Biochemist: How does a small helical protein grip a surface of strands and loops where prolines and aliphatic side chains lie among polar and charged groups? It has to cover the greasy parts without leaving buried polar atoms unpaired. Our target is 6-phosphogluconolactonase from Cellvibrio, and the binder is an 85-residue minibinder.

The target sequence is: MSMAGVSCYATSVIYVANADAKKISVFTLSESSGLVNLLQTLPVDGAIMPMALAPNKKILYAAIRSIPYHLVVLDVDPTSGRLALRAKVPLVDNMANISIDHSGHYLFAASYSGNSISVHTLDTQGIPLPNVQVLSTGSHPHQISAGPDNQFVYVSLLGDDRVDYFRLNSEESITDVLQPILTPAVTLPSGSGPRHFVFSAKGNFLYVLNELSGYVQVYARRATDGSLAFVEHHQLMNGVKPWAADIHLTPQGDFLYASERATSRLYGYRINSKNGRLNPIGSWETEAQPRAFTISPDGRFLVVAGQLSHRISIYAIHPLTGALQLLSSHKTGKNPAWVNMVNLSSSDH

The starting design is: MEGLSLEEQRKVTLKEVKEAIEDLKKNPNNYGKFSKFMAKVNKEFSKKDKEFNKKLRKIHLRVFAEYAKKYKGMDKGVEEVLKKV

A model of the two together, with the target as the first chain:
């Protein structure tokens, strides 16, 4: 039986990190009606920003970037999507980005201001143990993420115009989880300022968003050694100094979007599944200073947060064209800086 | 640890760990420095002395947990109530 691109029975849950309001706003999104309701407001003990879901979707991790630097570990109720505080654990520094490897065994963190990355082992309950590794990096790491095959971990260095990578050693020494590869995965043009990146669904392409130059760089990725080869680039916009922020693709692998803070717009592309190349499909005005957005797990919705508007906007993604249609806008809290989503109808174990 | 036996290396390392813990107690904002130091010594002994490395990891975990309790106590309202009892 085909549902013709509509799921009348699914509910998505949206998590918004409000850095200045020091709270997580939790919204439900009815996928059949598009209705959004505030489900929960969860206070935290400081300036919350990066968040990451465990692969099993049962735990949400959030980093506090004000002193004392710490990680908030939150249980996700599988029925309601509500959050419950499980633990707070210390972090070595102010973290701009966190992620979990695909096995659920390691938490990675990148400190933009500290020019470093760190690794925590997660116990069987998903609680971070003390960092097993702290590595100095080049200037201003902005994202740290494992590729989909869980063999290589990539780090964007905004200040050094490159992407470094590491071999992920998941079987042996606790202290050598990330093994450096001396040559970078790629060196970008001077002044690019690579920020966030996303892998294609099969991991054979990597899309890098450059904060400073306002380009999306497309790379072919060789899974056997994790190396990157340049394919093409696309300029998001011109006429003003870029301040690009976030990049995501639909789970089907059809469309890619980037947020850009100087124009307060989302820029969209169709992905050619064979060669990874991008074809522009348009751009859309959105919330002021759209630092973060996410795409729903089923690829039907895009949720963007405006740091200066203190709101989130919900868009429907047209399944054939990728065009964004604004559905609604909602107050969330002061300075929303990160957004994640889960689907409550998903079976994950 | 030039010229030191493994046993002597363990003793020196434990002294340094104790000193780092005392520094952290006096300067709680030095947690990052402490944790970087512990990652360094754990790496140093991870292959050359697995039993000592287990002890170092236990110490790191205990300090980590103790410091994390201070974060949970960051609700000053709860701490103020506890002080009154």

Structural biologist: Every structure here is a prediction, and every effect on binding is computed from those modelled complexes rather than measured. At the start, the binder's second helix meets target residues including Asn131 and Asp176, while its third lies across the target's Pro90 and Pro130. Each variant is compared with the working design, meaning the best so far.

Biochemist: What happens with L61I and K76L together?

Structural biologist: The pair is predicted to strengthen binding, and both replacements enter the working design. In the third helix, Ile61 rests against the target's Pro130, as leucine did. In a binder loop, Lys76 had no steady partner, whereas Leu76 reaches the target's Val89. The binder's Arg57 also gains packing and a hydrogen bond to the Pro130 backbone. The new hydrophobic contact may help, but neither replacement can be credited separately.

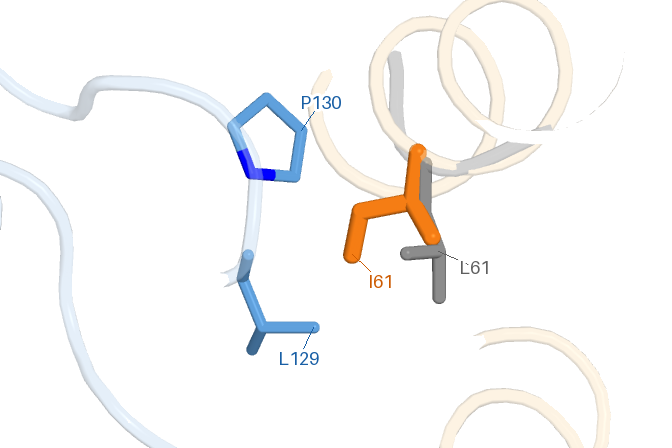
L61I is shown beside target Leu129 and Pro130, with the old side chain gray, the new one orange and target residues blue. In every panel, a dashed line is a polar contact in that particular model; some don't hold up in repeat predictions, and the text doesn't count them.

Biochemist: What about S35L, in the second helix?

Structural biologist: It scores far below the working design. Ser35 hydrogen-bonds to the target's Asn131 through both backbone and side chain. With leucine, the binder cannot be placed reliably, so I can only infer that the larger side chain fits poorly against this target loop.

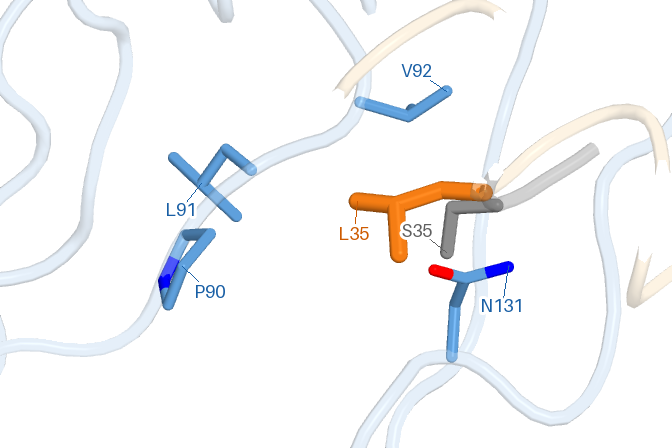
S35L is shown with target Pro90, Leu91, Val92 and Asn131.

Biochemist: And V81L, in the fourth helix?

Structural biologist: Predicted binding is essentially unchanged, so valine stays. Either side chain touches the target's Leu129. Elsewhere, the binder's Met74 and Lys84 pick up contacts with target Leu85 and Asp123, respectively, but these bring no evident benefit.

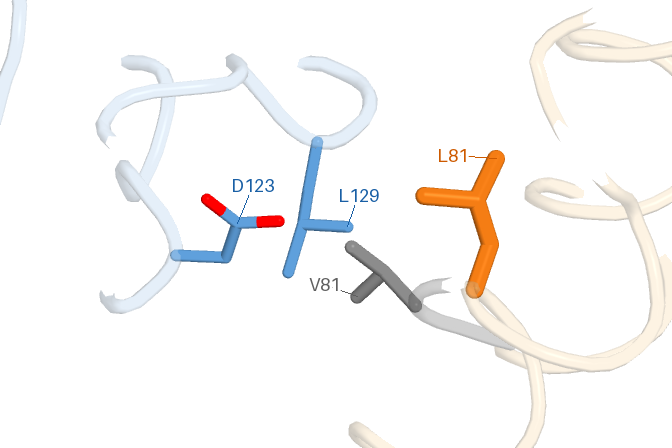
V81L appears alongside target Asp123 and Leu129.

Biochemist: How does F64L fare, in the third helix?

Structural biologist: The modelled interaction gets much weaker, and phenylalanine is retained. Phe64 spans the target's Val89, Pro90, Leu129 and Pro130, bridging separate stretches of chain. The leucine variant yields no trustworthy arrangement of the complex. Aromatic faces pack well against proline rings, and leucine probably lacks the breadth to do the same job.

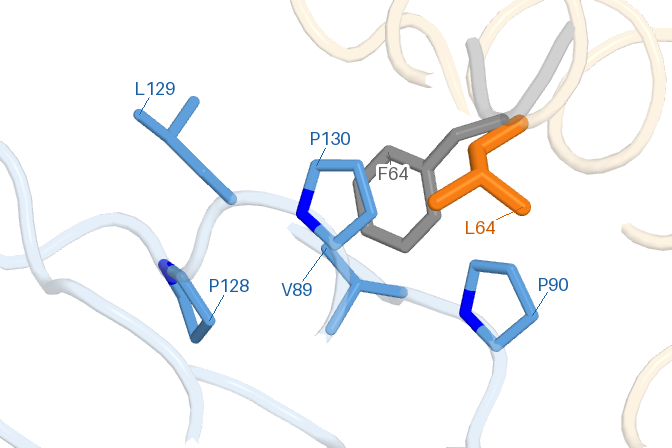
F64L is laid onto the earlier design's pose, with target Val89, Pro90, Pro128, Leu129 and Pro130.

Biochemist: What comes of combining R57F and D75V?

Structural biologist: Together they are predicted to weaken binding, so neither is kept. Arg57, in the third helix, donates hydrogen bonds to the target backbone at Pro130 and Asn131. Phe57 cannot, and instead lies against Pro130, Val132 and Ile174. In the binder's loop, Asp75 had a backbone-to-backbone hydrogen bond with target Lys88, while Val75 makes no lasting contact. The binder's Ser35 and Ala39 gain packing on target Val92 and Val134. Perhaps the added packing fails to repay the lost hydrogen bonds, though either replacement could be responsible.

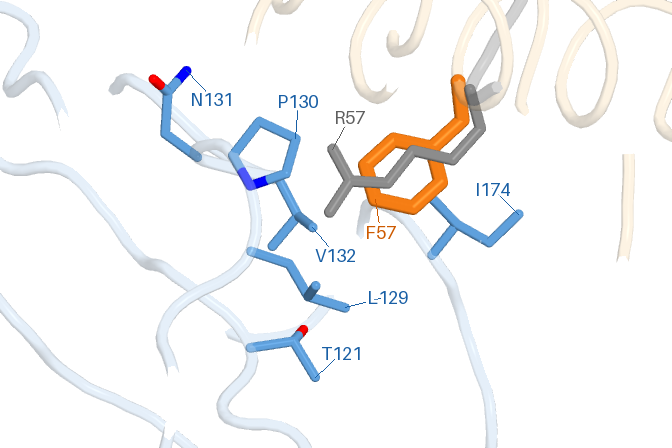
R57F is shown near target Pro130, Asn131, Val132 and Ile174.

Biochemist: Back in the second helix, what does S35Q do?

Structural biologist: This variant scores far below the working design and is set aside. Gln35 still hydrogen-bonds to the target's Asn131 and also touches Val92, while the binder's Arg57 gains a hydrogen bond to target Thr121. However, the bond from position 35's own backbone to Asn131 disappears. Taken with leucine, this suggests that a long side chain is hard to accommodate here, even a polar one.

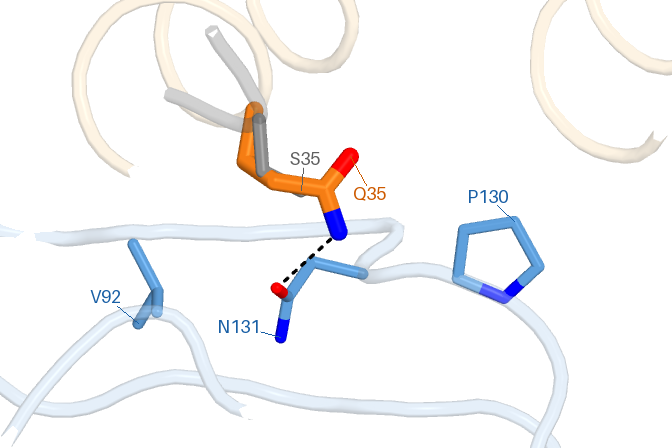
S35Q appears with target Val92, Pro130 and Asn131.

Biochemist: And K43R, further along that helix?

Structural biologist: The modelled interaction holds about level, and lysine stays. Both side chains form a salt bridge with the target's Asp176, although arginine gives up lysine's contact with Thr175. Either positive group seems adequate.

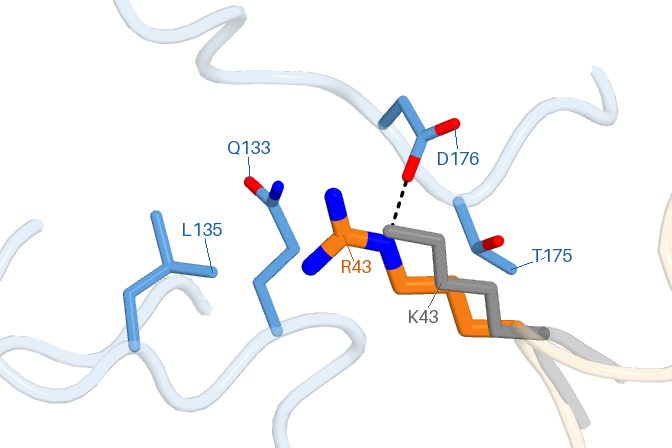
K43R is shown with target Gln133, Leu135, Thr175 and Asp176.

Biochemist: What is the result for F64M?

Structural biologist: It is predicted to weaken binding greatly, so Phe64 remains. As with leucine, no dependable binding geometry emerges. Methionine is hydrophobic and flexible, but that appears insufficient for the patch between the target's Pro90 and Pro130, which seems to prefer a broad, rigid ring.

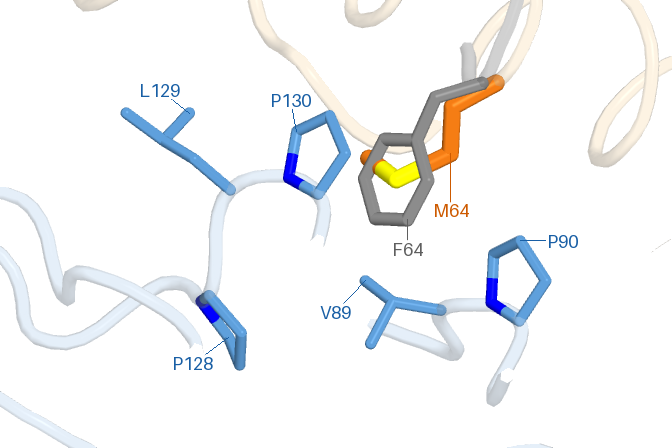
F64M is overlaid on the earlier design's pose, beside target Val89, Pro90, Pro128, Leu129 and Pro130.

Biochemist: How about Y31S with A68S?

Structural biologist: That variant scores below the working design, and both replacements are dropped. Tyr31, in the second helix, covers the target's Pro90 and Leu91, whereas Ser31 reaches only Pro90. In the third helix, Ala68 grazes target Lys88 and Pro90, and Ser68 just brushes Ala87 and Lys88. The binder also shifts: its Asn29 meets target Pro68, but its Ser35 loses a hydrogen bond to Asn131 and its Lys36 leaves Val134. Removing the ring may unsettle the second helix's placement, but that cannot be separated from the effect of A68S.

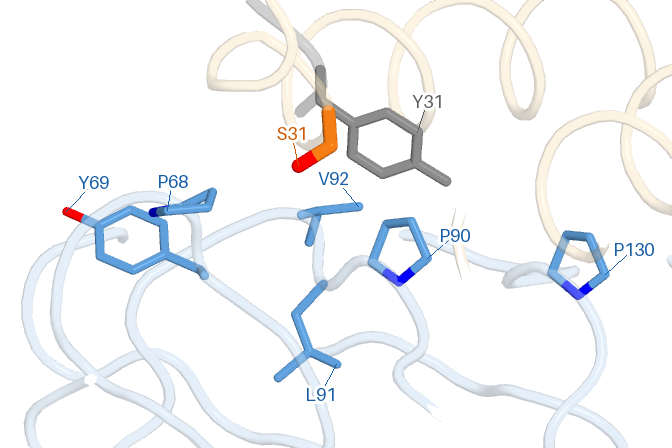
Y31S is shown among target residues including Pro68, Pro90, Leu91 and Val92.

Biochemist: What does R57P give?

Structural biologist: A much weaker modelled interaction, so arginine is kept. The prediction finds no convincing way to seat this variant. Proline cannot supply arginine's hydrogen bonds to the target backbone at Pro130 and Asn131, and it tends to disrupt helices. Either effect could contribute.

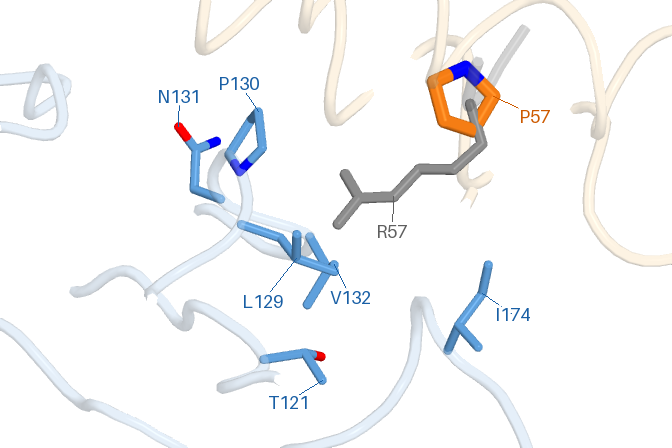
R57P appears near target Thr121, Pro130, Asn131 and Val132.

Biochemist: And Y31W?

Structural biologist: It scores about the same as the working design, which keeps tyrosine. Trp31 maintains the contact with target Pro90 but loses Leu91. The larger ring seems tolerated without offering an advantage.

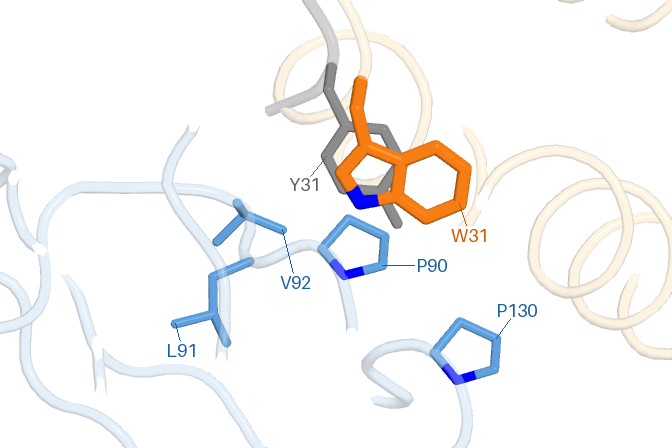
Y31W is shown beside target Pro90, Leu91, Val92 and Pro130.

Biochemist: What happens with N53F, in the third helix?

Structural biologist: The modelled interaction gets stronger, and Phe53 joins the working design. Asn53 had no consistent contact, while the ring settles against Ile174 and Thr175 in a target loop. The binder shifts, and its Tyr71 gains contact with target Pro90. Burying the nonpolar parts of that isoleucine and threonine plausibly explains the gain, though the repositioning may also matter.

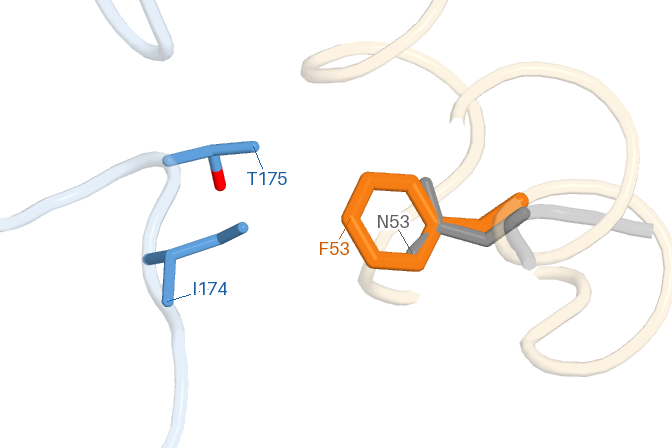
N53F appears with target Ile174 and Thr175.

Biochemist: How does K72L do, in the same helix?

Structural biologist: It is predicted to strengthen binding by a large margin and is carried forward. Lys72 had no stable hold on the target, but Leu72 nestles among Pro68, His70, Lys88, Val89 and Pro90. The binder's Tyr71 gives up its contacts with His70, Lys88 and Pro90, while its Met74 gains target Leu85 and Lys88. Leucine probably suits these rings and hydrocarbon segments better than a charged group that is costly to bury, especially beside another lysine.

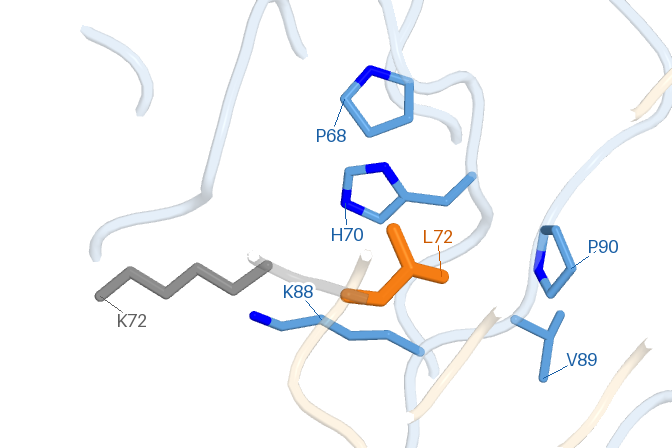
K72L is shown with target Pro68, His70, Lys88, Val89 and Pro90.

Biochemist: What about S35T?

Structural biologist: Predicted binding hardly moves, so serine stays. Thr35 packs against the target's Val92 and Asn131 without serine's hydrogen bonds, and the binder's Tyr31 gains contact with Val92. Threonine loses those bonds and is tolerated, whereas glutamine still bonds to Asn131 and fares badly. Small size therefore explains this position better than hydrogen bonding does, and fits the leucine result too.

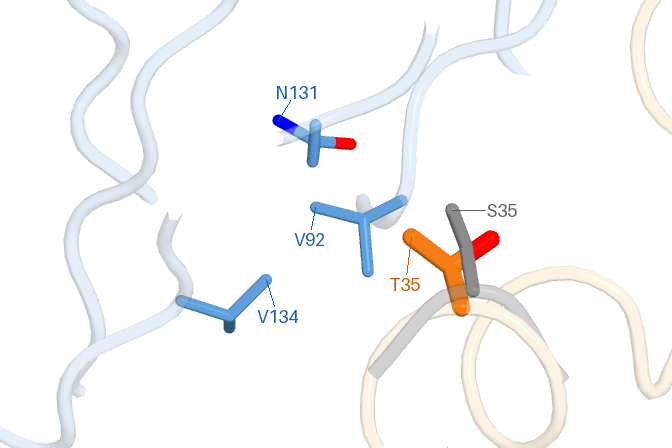
S35T appears beside target Val92, Asn131 and Val134.

Biochemist: Which design comes out best overall?

Structural biologist: The one carrying N53F, L61I, K72L and K76L. It scores far above the starting design, and its interface is predicted with confidence.

Its sequence is: MEGLSLEEQRKVTLKEVKEAIEDLKKNPNNYGKFSKFMAKVNKEFSKKDKEFFKKLRKIHIRVFAEYAKKYLGMDLGVEEVLKKV

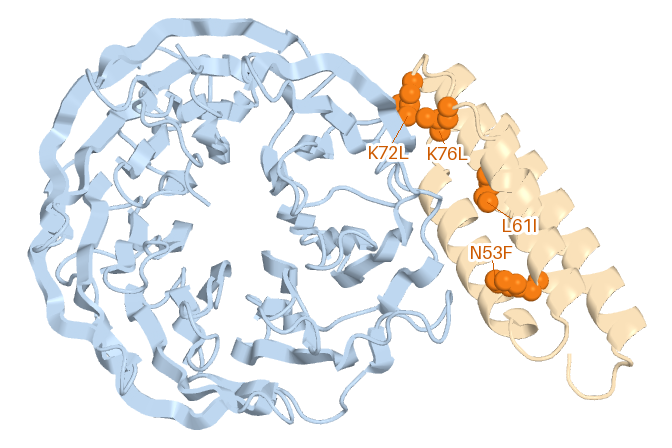
The whole final complex is shown with the target pale blue, the binder pale orange and side chains that differ from the start as orange spheres.

Biochemist: So what does this target want from a binder?

Structural biologist: The predictions favor well-fitted hydrophobic coverage of its proline-rich surface. That means an aromatic ring at binder position 64 between target Pro90 and Pro130, leucine at 72 near Pro68 and Val89, and phenylalanine at 53 against Ile174 and Thr175. The binder's Ile61 and Leu76 are supported only as a pair.

Around that core, they favor a small residue at binder position 35 facing Asn131, and arginine at 57 reaching the target backbone. Lysine or arginine serves at 43, opposite Asp176, and tyrosine or tryptophan at 31, over Pro90. They argue against long side chains at 35, leucine or methionine at 64, and proline at 57. R57F with D75V and Y31S with A68S are also disfavored as pairs. The predicted gains come in variants that give an unengaged polar position a hydrophobic side chain while leaving the existing anchors in place.